User: The target is bacterial small ribosomal subunit protein uS19: MSDTKTNKGFVEERLLGRILEMNRKGEKKLVKTWSRRSYVVEEMVGHTIAIHNGKTHVPVYISKAMVGHRLGEFALTRNFHGHTVPTARTSALR

The starting nanobody, numbered sequentially along its chain, is: DVQLQASGGGSVQAGGSLRLSCVASQNKFKNIAMGWYRQVPGSQRERVALIFGDIIEEAGSVEGRFTISRDNAKNSIYLQMNNLKPEDSAVYYCRAIRRFIYWGQGTQVTVSS

Backbone model:
Amino acid sequence: MSDTKTNKGFVEERLLGRILEMNRKGEKKLVKTWSRRSYVVEEMVGHTIAIHNGKTHVPVYISKAMVGHRLGEFALTRNFHGHTVPTARTSALR
Amino acid sequence: DVQLQASGGGSVQAGGSLRLSCVASQNKFKNIAMGWYRQVPGSQRERVALIFGDIIEEAGSVEGRFTISRDNAKNSIYLQMNNLKPEDSAVYYCRAIRRFIYWGQGTQVTVSS
């Protein structure tokens, strides 16, 4: 059984438009996005997309093998979180 | 939803030409990124050409032999394929993207030497 939505991946229109414009210009500038749910399409291959993980934009180079996966799969949403872990002096200059 | 119907495939001798057509069933056609992809059995689909508004991309692998165009009144895109080579033999797919990715059924192109 297959619904008409089987194999359909979401792609945010603004993200796609930015990628296509850069392809037309031959540019490979970093593209920031919050659209973790967008699927990787072939047009994105060779770009570096900075994908928001809840705290920061994680830059991810897009390869052909990533096509068909969601962008969010490649930006960790949470490595560890909660309260501060002890680290070397970070508190002095914040 | 967008439904896509691709046609125009067939058999030709090397050096020949074909024109593929893809009709989109609905919608504001101008805001849809559409394109042609091809696939040889056992390989991944390869992008051939894409059109989105004024943006046109054509794959380097087709060496300028293929031209994508659009007719908004007919909700259609076309792929004019000239100087066909046996390596162009594949199933050609129409694809549309507007919030979702839609694929048409393929149309077979066979180029004999």
């Amino acid at each position: 059984m297959s619904d008409t939505k089987t194999n359909k991946g979401f792609v945010e229109e603004r993200l796609l438009g930015r990628i296509l414009e850069m392809n037309r210009k031959g540019e490979k500038k970093l593209v920031k996005t919050w659209s973790r749910r967008s699927y990787v399409v072939e047009e994105m291959v060779g770009h570096t997309i900075a994908i928001h993980n809840g705290k920061t934009h994680v830059p991810v180079y897009i390869s052909k093998a990533m096509v068909g996966h969601r962008l969010g799969e490649f930006a960790l949403t949470r490595n560890f979180h909660g309260h501060t872990v002890p680290t070397a002096r970070t508190s002095a200059l914040r | 939803d967008v439904q896509l119907q691709a046609s125009g495939g067939g058999s030709v001798q090397a050096g020949g030409s074909l024109r593929l057509s893809c009709v989109a069933s609905q919608n504001k056609f101008k805001n849809i990124a559409m394109g042609w992809y091809r696939q040889v059995p056992g390989s991944q689909r390869e992008r051939v050409a894409l059109i989105f508004g004024d943006i046109i991309e054509e794959a380097g692998s087709v060496e300028g032999r293929f031209t994508i165009s659009r007719d908004n009144a007919k909700n259609s895109i076309y792929l004019q394929m000239n100087n066909l080579k046996p390596e162009d033999s594949a199933v050609y797919y129409c694809r549309a993207i507007r919030r979702f990715i839609y694929w048409g059924q393929g149309t077979q192109v066979t180029v004999s030497s």

Reply: All structures and outcomes here are computed by structure prediction, with nothing measured in a lab.

User: What do I55F in the binder's CDR2 and R99I in CDR3 do?

Reply: Predicted affinity falls sharply. I55 lay against the target's L20 and R24, while R99 touched its F10 and E13 and formed a backbone hydrogen bond with its V11. The variant has no reliable pose, so the cause is unclear, and the starting design remains the running best.

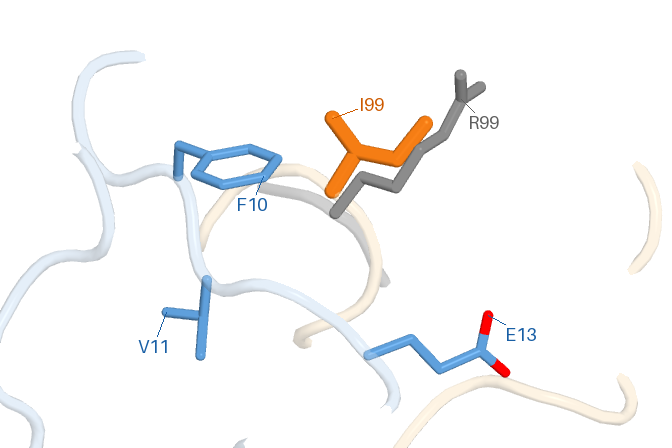
R99I near the target's F10, V11 and E13, with the old side chain gray, the new one orange and target residues blue. Only one of the repeated predictions is pictured each time, with dashes for its possible hydrogen bonds; some don't hold up in repeat predictions, and the text doesn't count them.

User: What about F52G in CDR2 with R98Y in CDR3?

Reply: This pair is predicted to improve binding and becomes the running best. G52 gives up contact with the target's L20, and Y98 only grazes the target's E13, where arginine made a salt bridge. The pose shifts: framework R47 trades its backbone hydrogen bond to the target's E42 for a salt bridge, Y37 loses its hydrogen bond to the target's E43, and L50 leaves L20. The new seating may explain the gain, but neither substitution can be credited alone.

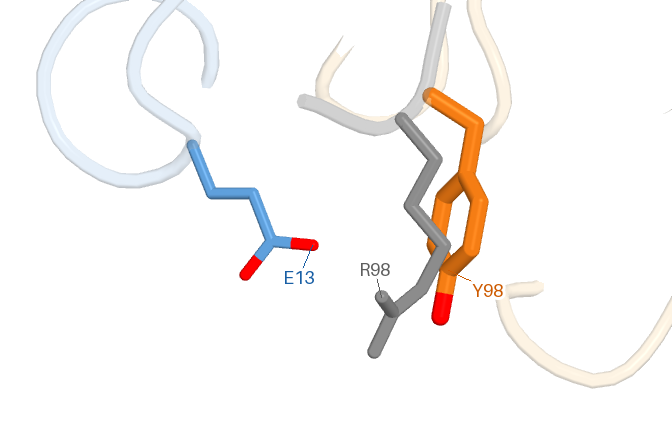
R98Y beside the target's E13.

User: And G52H on that design?

Reply: Predicted affinity rises greatly, making this the running best. Glycine had no lasting contact, whereas histidine rests against the target's helical L20. Its compact, flat ring probably covers the leucine while offering polar edges to the surroundings.

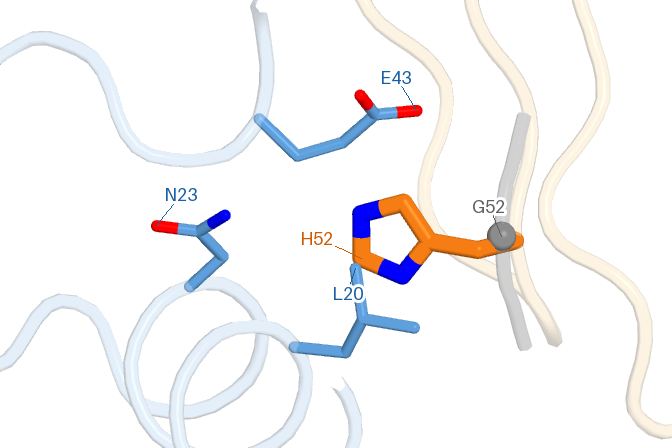
G52H with the target's L20, N23 and E43.

User: What if L50F in CDR2 joins R95K in CDR3?

Reply: They are predicted to impair binding severely and are discarded. L50 sat against the target's E42 and E43, and R95 formed a salt bridge with E43. Lysine keeps the charge but has less reach, and phenylalanine adds bulk. Either could matter, since no dependable pose emerges.

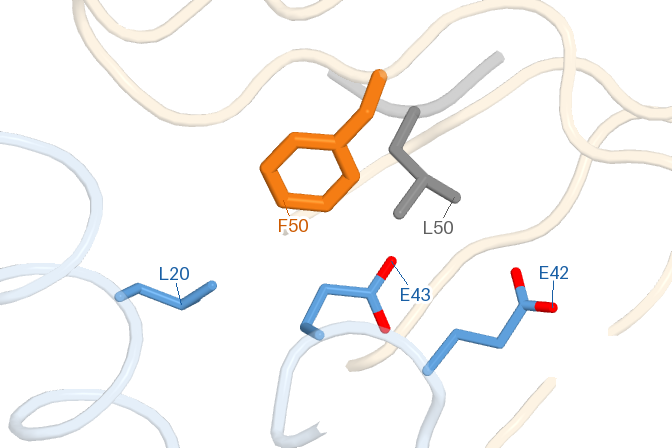
L50F with the target's L20, E42 and E43.

User: How does H52W fare with I101L in CDR3?

Reply: Predicted affinity drops steeply, so neither is kept. W52 reaches the target's G17 as well as L20. L101 retains the backbone hydrogen bond to the target's G9, but of isoleucine's other contacts with G9, V11 and V41, only V41 remains. The pose shifts, and new bonds from the framework to the target's E43 apparently fail to compensate.

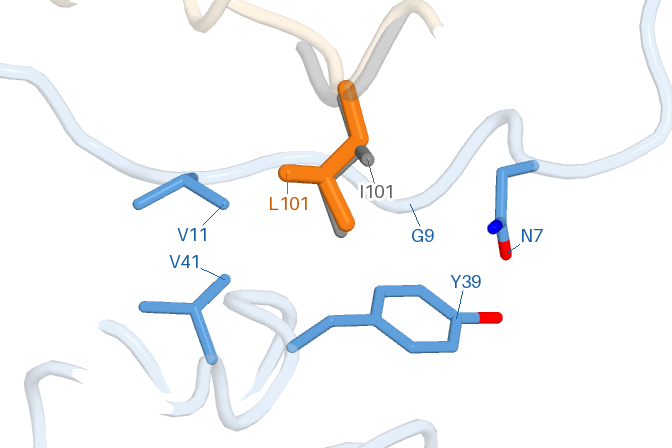
I101L among the target's N7, G9, V11, Y39 and V41.

User: What about R95N and F100K, both in CDR3?

Reply: The variant is predicted to impair binding heavily and is dropped. Its pose is uncertain, but asparagine cannot replace the salt bridge to the target's E43, and lysine puts a positive charge where a ring lay along the target's K8, G9 and F10. Both are plausible costs.

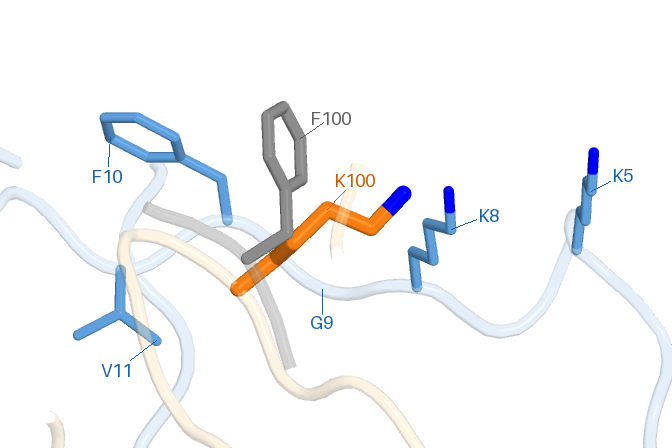
F100K, laid onto the earlier pose, with the target's K5 and K8 through V11.

User: And R99M with F100E?

Reply: A large fall in predicted affinity leaves the running best unchanged. Methionine removes the positive charge beside the target's E13, and glutamate replaces the ring along its K8 to F10. With no trustworthy pose, the two effects cannot be separated.

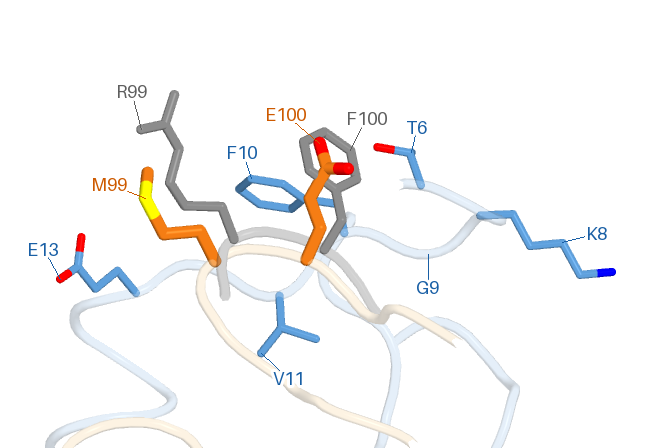
R99M and F100E near the target's K8 through V11 and E13.

User: What does L50H do alone?

Reply: It is predicted to impair binding greatly and is set aside. Leucine touched the target's E42 and E43, while histidine touches its L20 instead. Leucine's nonpolar branches may fit the carbon stems of the glutamates better than a polar ring does.

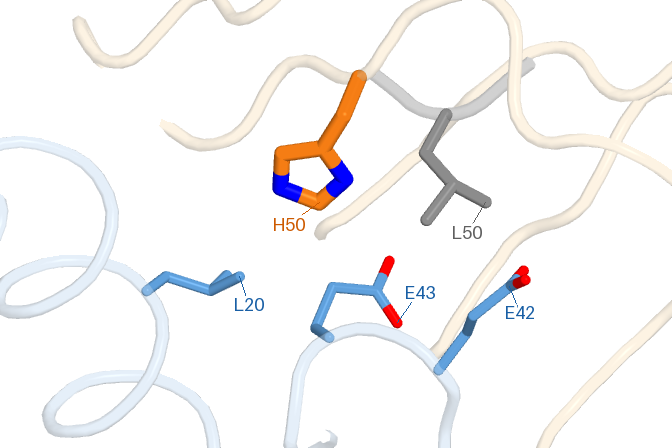
L50H with the target's L20, E42 and E43.

User: How about A33Y in CDR1 with Y102F in CDR3?

Reply: Predicted affinity falls a long way, and both are left behind. A33 only brushed the target's L20 and E43, and Y102 leaned on its K8. Tyrosine might crowd position 33, or the hydroxyl at 102 might matter, but the pose is too uncertain to say.

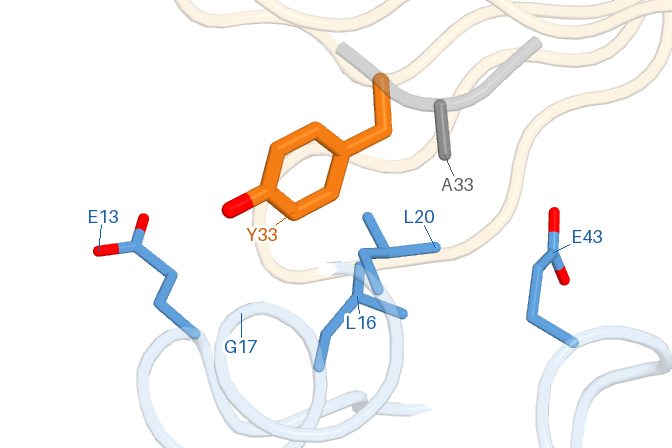
A33Y near the target's E13, L16, G17, L20 and E43.

User: What happens with R95S and I101L?

Reply: Together they are predicted to impair binding severely, so the running best stands. The binder adopts a different pose. S95 has no stable contact in place of the salt bridge to the target's E43. L101 still bonds to and touches the target's G9, but exchanges V11 and V41 for Y39. Two anchors are probably disturbed at once.

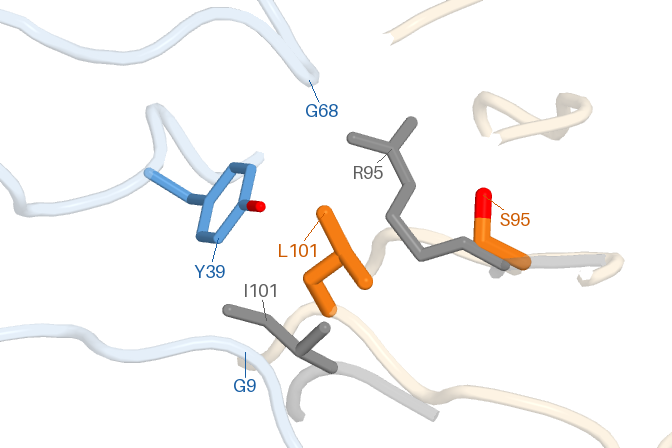
R95S and I101L with the target's G9, Y39 and G68, the old binder laid onto the new pose.

User: And H52R with I101L?

Reply: Predicted affinity falls sharply, and the pair is not kept. R52 still meets the target's L20, and L101 keeps its bond to the target's G9 and its contacts with V11 and V41, though it nestles less against G9. The pose shifts, and R47 even gains a salt bridge to the target's E43. These contacts do not explain so large a loss.

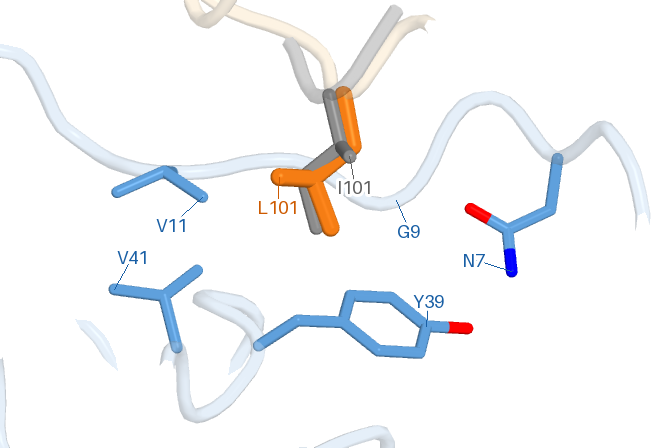
I101L with the target's N7, G9, V11, Y39 and V41.

User: What about A33R by itself?

Reply: This is predicted to impair binding strongly and is dropped. Where alanine hardly reached the target's L20 and E43, arginine presses on both and forms a salt bridge with E43. The added contacts do not account for the decline, though the site may have little room for a long side chain.

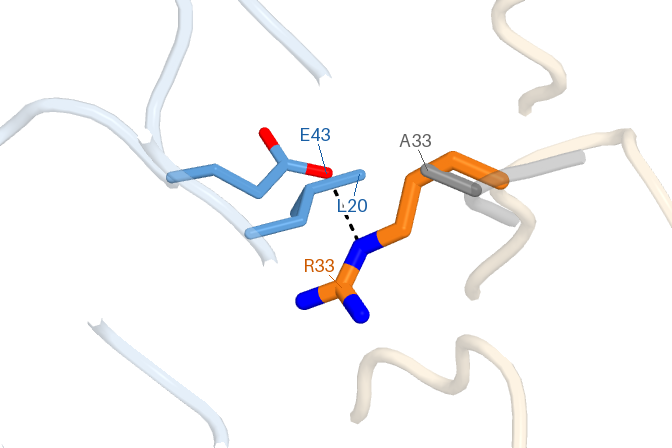
A33R beside the target's L20 and E43.

User: What if Y98R is combined with I101F?

Reply: Predicted affinity drops greatly, leaving the running best in place. Arginine returns to a position that skimmed the target's E13, and a ring replaces the isoleucine fitted against its G9, V11 and V41. No convincing pose shows which is responsible.

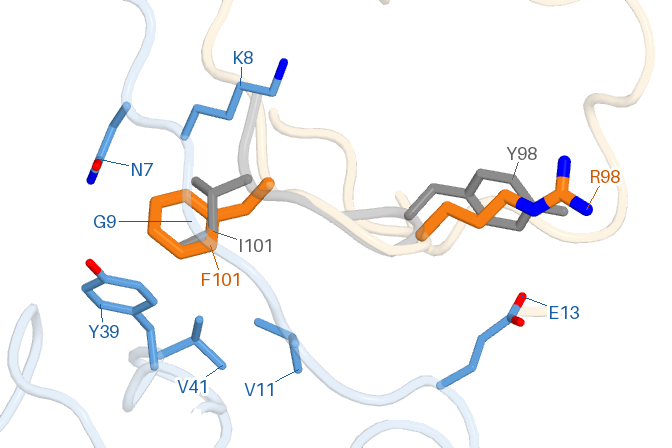
Y98R and I101F near the target's G9, V11, E13, Y39 and V41.

User: How does F100I do alone?

Reply: It is predicted to impair binding severely and is discarded. Phenylalanine spanned the target's K8, G9 and F10, but isoleucine reaches only G9. This suggests that the loop needs a broad, flat ring and that hydrophobicity is not enough.

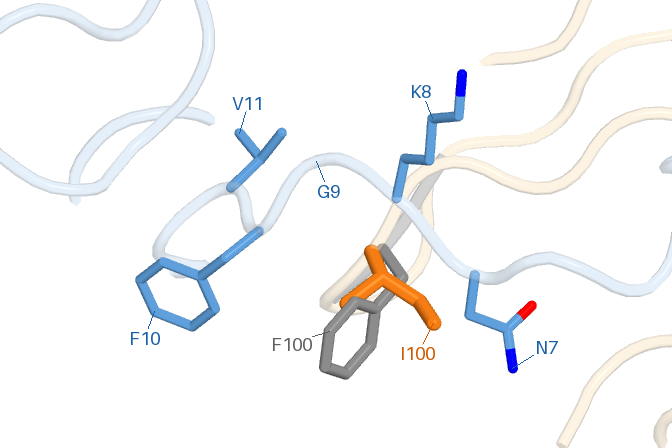
F100I along the target's N7 through V11.

User: And R99G with F100Y?

Reply: Predicted affinity rises, and this variant becomes the running best. G99 loses contact with the target's E13 but keeps the hydrogen bond to its V11, which needs only backbone. Y100 preserves the ring's contacts with the target's K8, G9 and F10. The contacts do not reveal why the pair helps or which substitution contributes more.

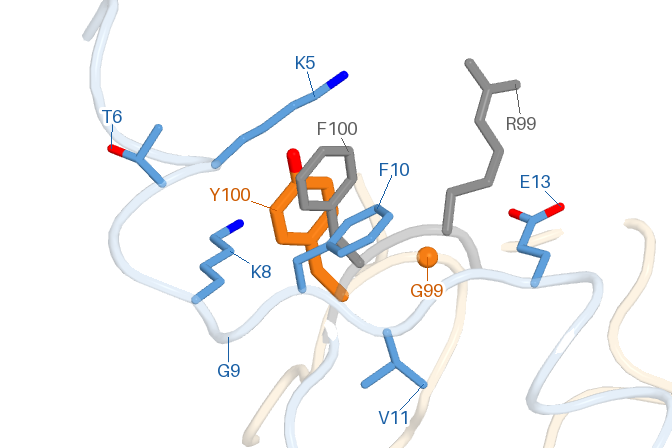
R99G and F100Y near the target's K8 through V11 and E13.

User: What do H52W and I101L do on this background?

Reply: They are predicted to impair binding heavily and are not carried forward. Histidine touched the target's L20 and N23, whereas tryptophan touches E13, G17 and L20. L101 keeps its bond to the target's G9 and its contacts with V11 and V41, but sits less closely on G9. Although the shifted pose adds contacts elsewhere, it breaks the salt bridges from the binder's D1 to the target's K8 and from R47 to E42, which may contribute.

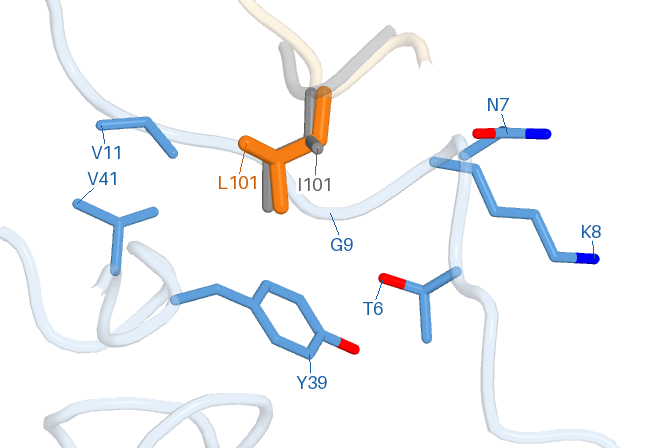
I101L near the target's G9, V11, Y39 and V41.

User: What about H52I alone?

Reply: Predicted affinity falls steeply, so histidine stays. No reliable pose is found. A branched, nonpolar side chain seems a poor replacement for a ring that meets both the target's nonpolar L20 and its polar N23.

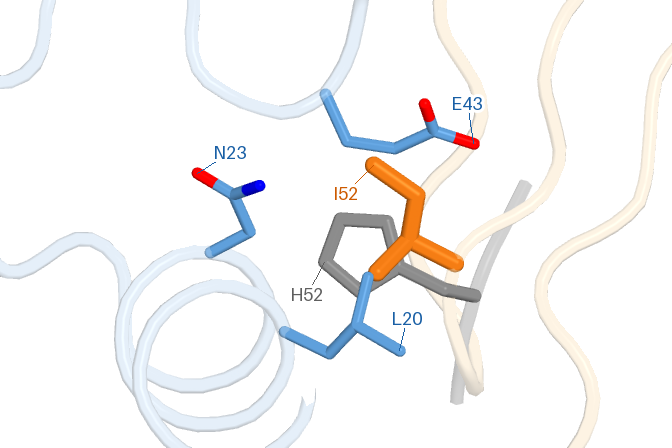
H52I with the target's L20, N23 and E43.

User: And I55Y with I101Y?

Reply: The pair is predicted to impair binding and is set aside. Y55 adds the target's N23 to the existing R24 contact. Y101 keeps its backbone bond to the target's G9 but leaves V11 and V41 for N7, K8 and Y39, and the binder's W103 also reaches N7. Losing the two valines may outweigh these additions.

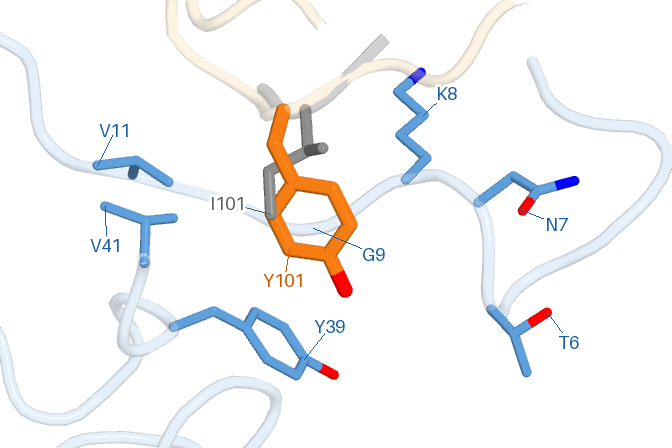
I101Y near the target's T6 through G9, V11, Y39 and V41.

User: What does A33H do?

Reply: Predicted affinity falls greatly, and alanine is retained. Alanine touches the target's L20 in this design. Histidine adds contact with its L16 and a hydrogen bond to its E43, but the binder's R47 loses its salt bridge to E42. As with arginine, extra bulk here may disturb the wider fit.

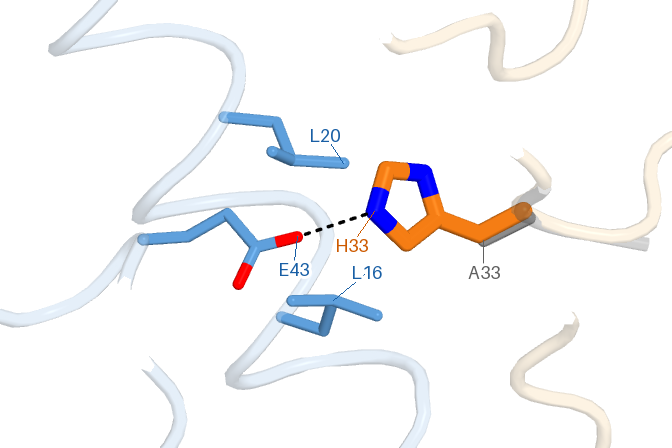
A33H with the target's L16, L20 and E43, the old binder laid onto the new pose.

User: Which design is best overall, and what does this target want?

Reply: The best carries F52H, R98Y, R99G and F100Y relative to the start, with a confidently modelled interface and much higher predicted affinity: DVQLQASGGGSVQAGGSLRLSCVASQNKFKNIAMGWYRQVPGSQRERVALIHGDIIEEAGSVEGRFTISRDNAKNSIYLQMNNLKPEDSAVYYCRAIYGYIYWGQGTQVTVSS

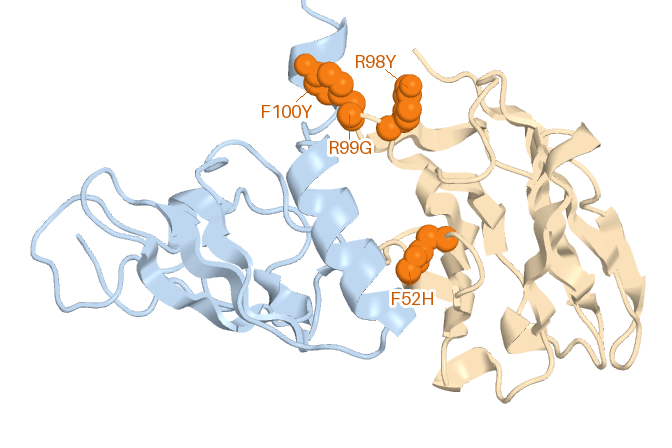
The final complex, with the target pale blue, the binder pale orange and side chains that differ from the start as orange spheres.

The predictions favor a CDR3 that follows the target's K8 to V11 loop, with backbone hydrogen bonds from binder positions 99 and 101. Glycine suffices at 99, while 100 prefers an aromatic ring. Isoleucines at 97 and 101 cover the target's V11 and V41, and the binder's D1 and Y102 attend its K8.

At the target's helices, the predictions favor histidine at binder position 52 against L20 and N23, a small alanine at 33, leucine at 50 and isoleucine at 55. The binder's R47 and R95 pair with the acidic E42 and E43, whereas a salt bridge to E13 appears dispensable.

The clearest things to avoid are bulk at 33, histidine at 50, and isoleucine at 52 or 100. Replacing R95 or I101 also looks risky, though those substitutions always come with another. Extra contacts alone do not ensure higher predicted affinity.